The target is a PemK/MazF family toxin of a type II toxin-antitoxin system from Enterococcaceae.

Target sequence: MNQNVRSNKEFSRGDIFMMNPNPTKGHEQGNYRPFIVLSEELQKFSPHMLQVAPITSQRKGYPLHVELQTLNHNVGGLVLTEHTRTIDVMAYSVSFKVIDEATTECILECKKIIDSF

Starting nanobody, numbered sequentially along the chain: QVQLVESGGGLVQAGGSLRLSCAASGRTSSINPTGWFRQAQGKEREFVATIIWSDGKTYYTNSVKGRFTISRDDATNTVYLQMNSLKPEDTAIYYCAAIEDDLEVNPLRDFAYDYWGQGTQVTVSS

Folding the sequences together gives this model.
Amino acid sequence: MNQNVRSNKEFSRGDIFMMNPNPTKGHEQGNYRPFIVLSEELQKFSPHMLQVAPITSQRKGYPLHVELQTLNHNVGGLVLTEHTRTIDVMAYSVSFKVIDEATTECILECKKIIDSF
Amino acid sequence: QVQLVESGGGLVQAGGSLRLSCAASGRTSSINPTGWFRQAQGKEREFVATIIWSDGKTYYTNSVKGRFTISRDDATNTVYLQMNSLKPEDTAIYYCAAIEDDLEVNPLRDFAYDYWGQGTQVTVSS
């Protein structure tokens, strides 16, 4: 079991963190937005790989969006399941920190939608 | 896309007053709320006060309630922090910060803020 990741941070399904999705254009401040970890299963192939989806306060009524529910109420909005992507957290110049955790119910709803693809 | 510039810091005697200003420029319609954080030497940055532009609600950390007042001027995109009855423990670098308007995040936490000024030193002597 390999527990030694370079960031000294292990992400779990449901963790929420802030990230700038466009780091090459975003050397300056701004454009940080919350992301939810939907799966860490890729970590068995590459220890820093996460499946994540962005969270937005912009409500558009698409059936693929899931209302976010969190344990600490630090973040609200909709999970954009159609924009789920894989990231390598070690490819970013700044470390990420967990700012909230999604409820189990919220995570399951996201996975149900993603699995139906 | 948004720039924040603080001013108004300086050296003041205990019991005195200072007024800090934070001027916002650029795409200022994209931010809400705006607030103040401070960092004393050797300490973690801490929340001081914030104001929600849309409804004018204000929030303060307990140690400054009754002494500090946050306000804004919509015409100039400027947020003020009036600091009265200053104490030596208020000595710190004070930072202005702002949140993107399209985020639903806790405005009392520094991780919610993605625009920051360079800071202005406030020194309160005994």

All structures and binding effects here, however plausible, are computed predictions and have not been measured.

The E104D/F111V variant is predicted to engage the target about as strongly as the running best, for now the starting design. Both swaps lie in the binder's CDR3, where E104 forms a salt bridge with target R59 and a backbone hydrogen bond with G76, and F111 rests against target N74 and I99. Each swap shortens a side chain, but the variant has no reliable pose, so the contacts cannot explain the tie. Neither is kept.

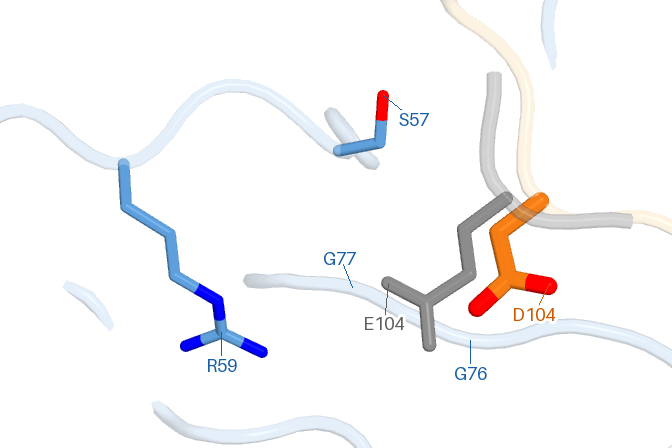
E104D near target S57, R59, G76 and G77, with the old side chain gray, the new one orange and target residues blue. Only one of the repeated predictions is pictured each time, with dashes for its possible hydrogen bonds; the description keeps to bonds found in a majority of the models.

Under the F111I variant, interaction with the target is expected to be disfavoured. Isoleucine is still hydrophobic, but it branches close to the backbone and may not reach across target N74 and I99 as the flat ring does. Its placement is uncertain, and F111 stays.

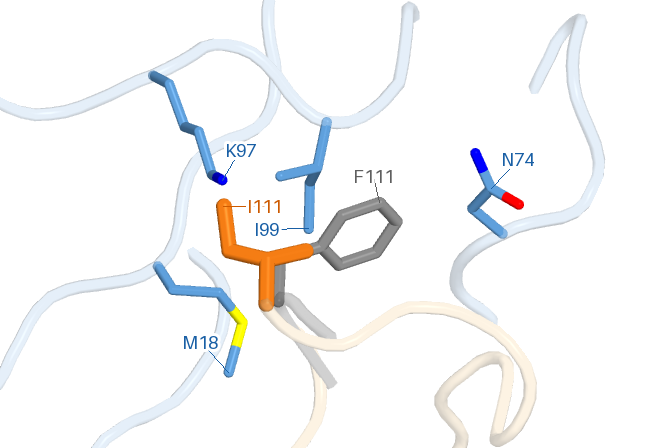
F111I laid onto the earlier design's pose, near target M18, N74, K97 and I99.

In the model, it seems that the L103V/E104P variant binds more strongly than the running best. Binder L103 lies against target R33 and P34, whereas the smaller valine only grazes them and their neighbours. Proline at 104 gives up the salt bridge to R59 but keeps the backbone bond with G76 and nestles against target T56, S57, G76 and G77. Elsewhere, binder V105 gains contact with target P34, and binder D114 bonds to the backbone of target G30. The loop may simply sit better, though neither swap can be credited alone. Both are carried forward.

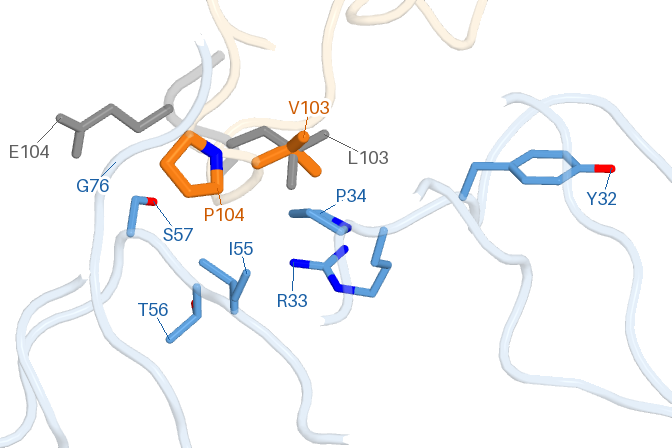
L103V and E104P among target Y32, R33, P34, T56, S57 and G76.

If N106L is tested, it is predicted to come out far behind the running best. Binder N106, also in CDR3, lies against target N74 and is hydrogen bonded to it through both backbone and side chain. Leucine is similar in size but has no amide, so the loss of that polar pairing is a likely cause. No dependable pose emerges, and N106 is retained.

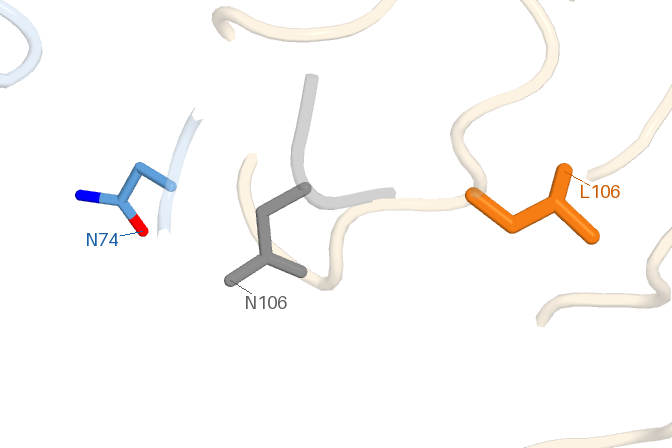
N106L laid onto the earlier design's pose, beside target N74.

Predicted binding by the V103F/F111I variant trails that of the running best by a wide margin. Binder V103 sits lightly near target R33, P34 and S57, where a phenyl ring may be too bulky. The other swap removes the ring that now meets target F96 as well as N74 and I99. F111I has already been unfavourable alone, so V103F cannot be assigned the blame, and the complex is too uncertain to settle it. Both are dropped.

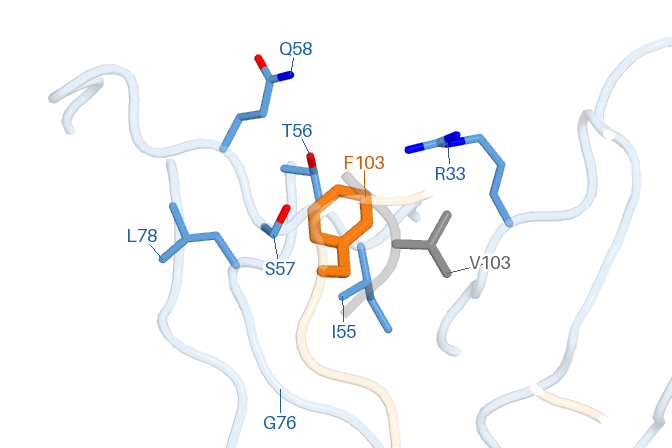
V103F laid onto the earlier design's pose, near target R33, I55, T56, S57 and Q58.

The D114L/Y115R variant is modelled as engaging the target about as strongly as the running best. At this end of CDR3, D114 hydrogen bonds to the backbone of target G30, N31 and Y32, and Y115 leans on target Q29 and G30. Leucine exchanges those bonds for packing against target H27 and Y32, while arginine only brushes target E28. Binder P104 gains contact with target I55, but binder D102 loses its salt bridge to R33 and a backbone bond with S57, and framework W116 loses its bond to target Q29. New packing may offset the lost polar contacts. The running best is unchanged.

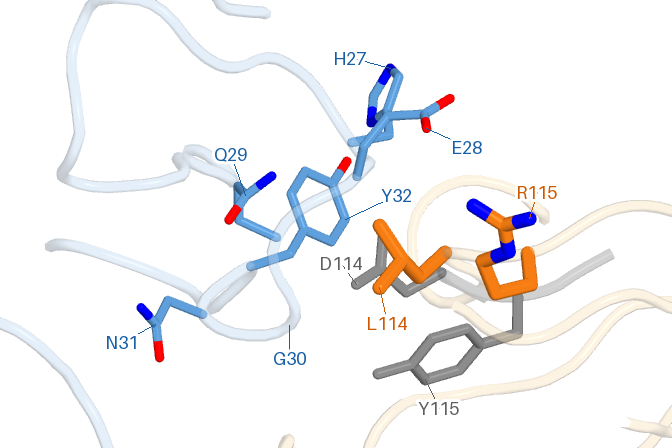
D114L and Y115R along target H27, E28, Q29, G30, N31 and Y32.

Under the N106H variant, interaction with the target is predicted to be strongly disfavoured. Histidine can donate and accept hydrogen bonds, but its ring is larger than the amide and presents its polar atoms differently. Although the pose is unreliable, this suggests that polarity alone is not enough opposite target N74. The asparagine stays.

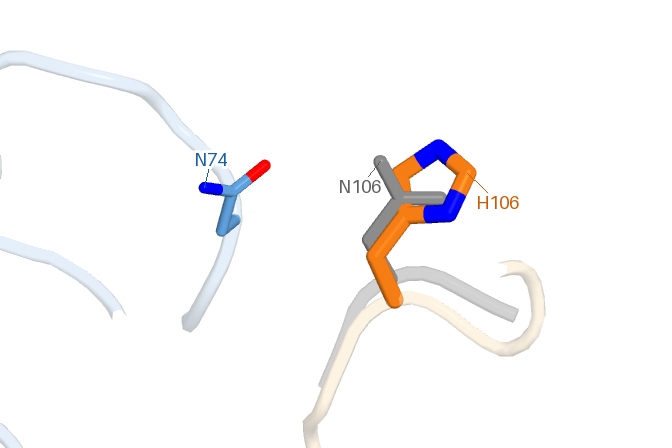
N106H beside target N74.

It seems from the prediction that the V105T/Y115N variant binds far less strongly than the running best. Binder V105 fits against target P34, V75 and I99, a nonpolar patch where threonine's hydroxyl would probably lack a partner. Y115N removes the ring that covers target Q29 and G30. Either could be costly, and with no trustworthy structure they cannot be separated. Neither is adopted.

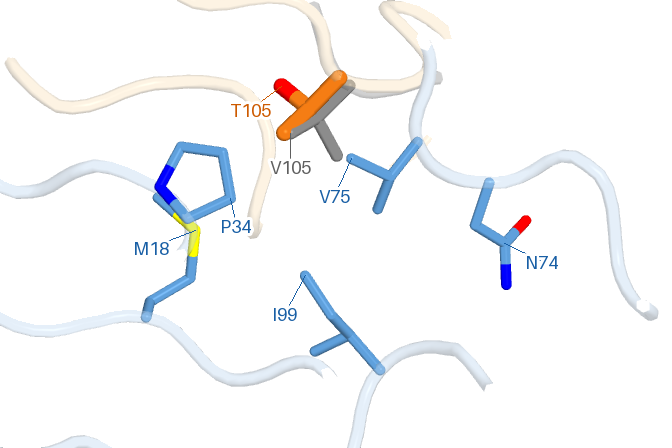
V105T near target M18, P34, N74, V75 and I99.

If F111M is tested, it is expected to finish well behind the running best. Methionine has the length that isoleucine lacks, but it is flexible and offers no flat face to target N74, F96 and I99. The model cannot place this variant with confidence. Taken with F111I, the result suggests that the ring's shape matters beyond its hydrophobicity, and F111 remains.

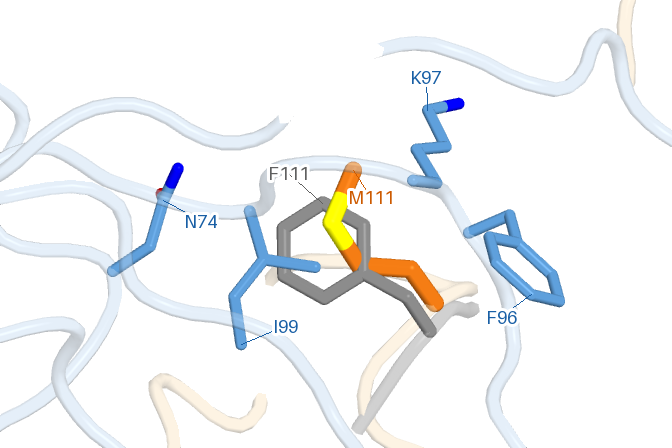
F111M near target N74, F96, K97 and I99.

Computed binding by the N106Y variant falls far short of the running best. Tyrosine replaces the compact amide with a large ring whose hydroxyl is probably too distant to reproduce the bond to target N74. Again there is no firm pose. Leucine, histidine and tyrosine all fare badly here, which points to a need for asparagine's particular size and bonding geometry, so it is kept.

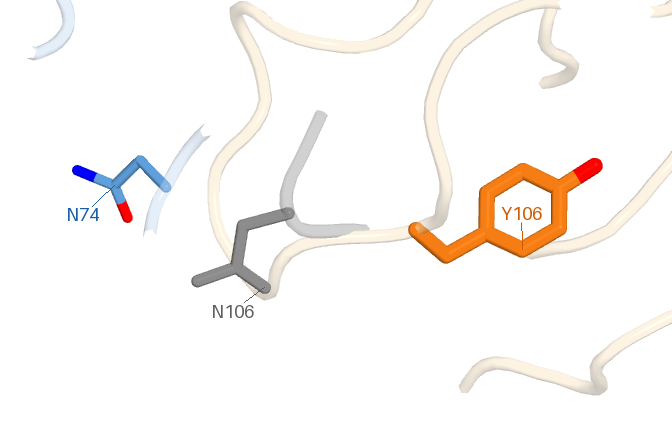
N106Y laid onto the earlier design's pose, beside target N74.

The D102E/F111Y variant is predicted to engage the target much less strongly than the running best. Binder D102, in CDR3, forms a salt bridge with target R33, hydrogen bonds with S57 and lies against Q58. Glutamate keeps the charge but moves it outward, which could upset that arrangement. Tyrosine keeps the ring at 111 but brings a hydroxyl toward the nonpolar target F96 and I99. The pose is unresolved and neither swap is isolated, so both explanations are tentative. The pair is discarded.

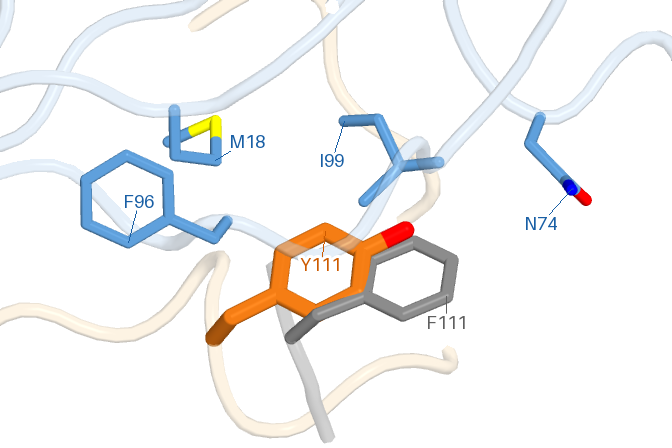
F111Y near target M18, N74, F96 and I99.

Under the R109S variant, the modelled interaction with the target is heavily disfavoured. Binder R109 makes only glancing contact with target N74, and the serine variant has no credible pose, so the contacts do not explain a loss this large. The arginine may help hold CDR3 in shape. It stays in place.

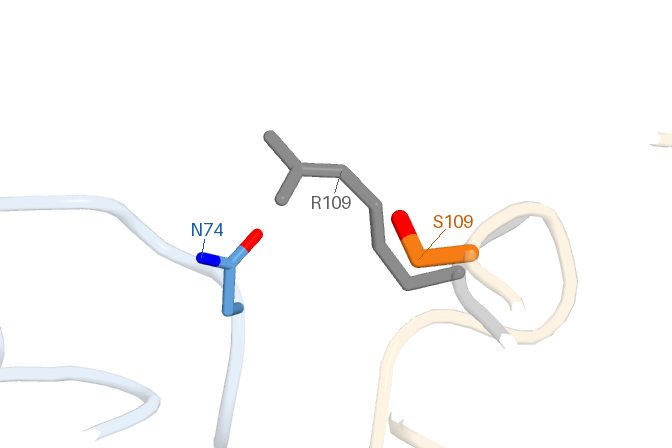
R109S near target N74.

By prediction, it seems that the D114A variant binds far more strongly than the running best. Alanine gives up the aspartate's hydrogen bonds to the backbone of target G30, N31 and Y32 and simply rests against Y32. Binder F111 gains a backbone hydrogen bond to Y32, while Y115 loses contact with target G30 and W116 loses its bond to Q29. Perhaps burying a carboxylate costs more than its bonds repay, and a small nonpolar group lets the loop settle against Y32. Leucine also removed the charge without a net gain, but it is bulkier and came with Y115R. D114A joins the running best.

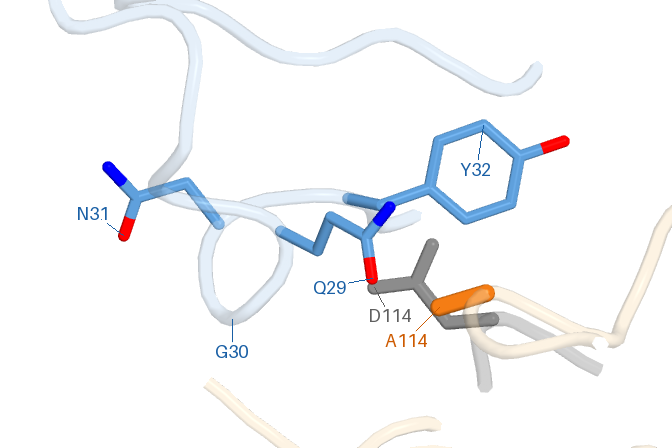
D114A beside target Q29, G30, N31 and Y32.

If P104D is tested, it is predicted to come out ahead of the running best. Aspartate keeps the backbone bond and packing with target G76 but sheds proline's contacts with target P34, T56, S57 and G77, and it makes no salt bridge to R59. Binder E100 gains a hydrogen bond to the backbone of target N31 and V103 settles against P34, while F111 loses contact with N74. The local contacts do not explain the gain, which may come from a small rearrangement of the loop. The earlier tie with aspartate here involved F111V and a different background. P104D is carried forward.

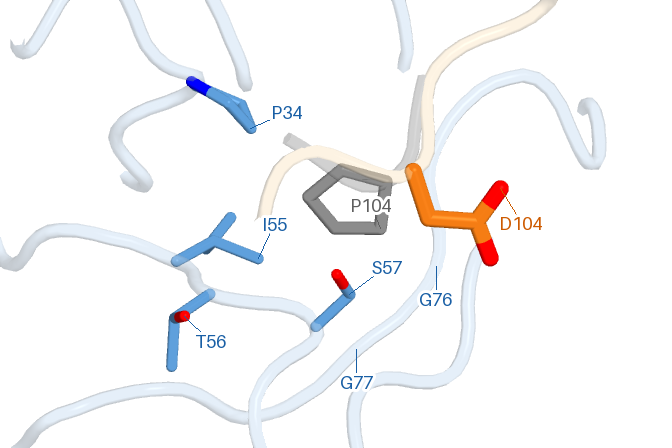
P104D near target P34, I55, T56, S57, G76 and G77.

Predicted binding by the D104G variant trails that of the running best. Glycine preserves the backbone hydrogen bond with target G76 but no longer packs against it, and it probably loosens the loop. That bond alone therefore appears insufficient, and D104 is retained.

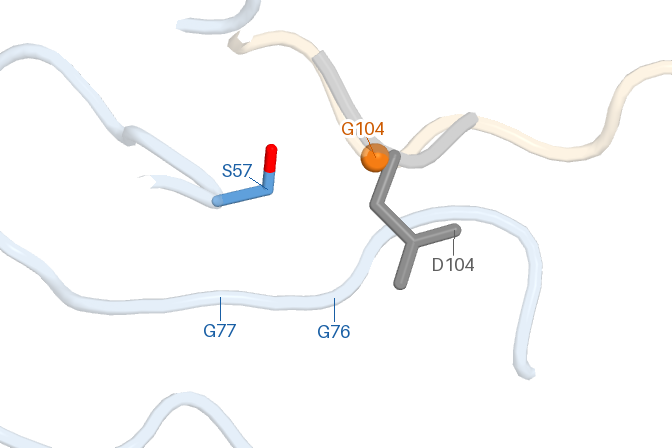
D104G near target S57, G76 and G77.

The overall best design is L103V/E104D/D114A, which has a confidently modelled interface and is predicted to bind far better than the starting nanobody.

Final sequence: QVQLVESGGGLVQAGGSLRLSCAASGRTSSINPTGWFRQAQGKEREFVATIIWSDGKTYYTNSVKGRFTISRDDATNTVYLQMNSLKPEDTAIYYCAAIEDDVDVNPLRDFAYAYWGQGTQVTVSS

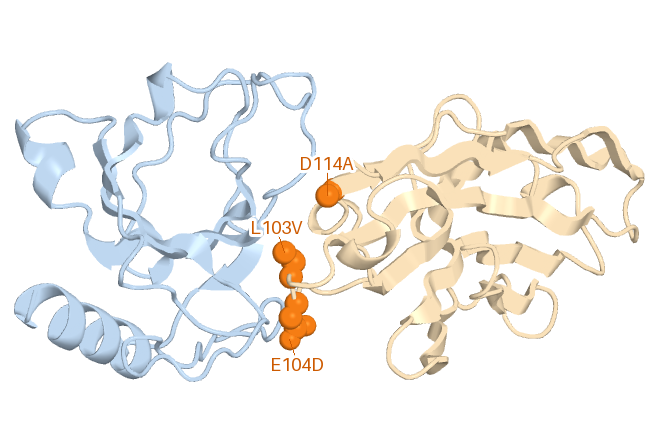
The final complex, with the target pale blue, the binder pale orange and the side chains that differ from the start as orange spheres.

The predictions favour a binder whose CDR3 follows the target's loops with backbone hydrogen bonds and closely fitted side chains. The clearest preferences are asparagine at 106, paired with target N74, and phenylalanine at 111, against target I99. Larger or nonpolar replacements at 106 and aliphatic ones at 111 are best avoided. At 114, small, uncharged alanine against target Y32 is strongly favoured over aspartate. At 104, aspartate is preferred to proline or glycine, keeping both the backbone bond and packing with target G76 without needing a salt bridge to R59.

The favoured design also has a short acid at 102 for target R33 and S57, compact hydrophobic side chains at 103 and 105 around target P34, and tyrosine at 115 against target Q29. These positions were changed only in pairs, so the cautions against lengthening 102, enlarging 103 or making 105 polar are less certain. Binder R109 is worth keeping despite its slight contact, a reminder that the number of contacts a residue makes is a poor guide to its predicted value.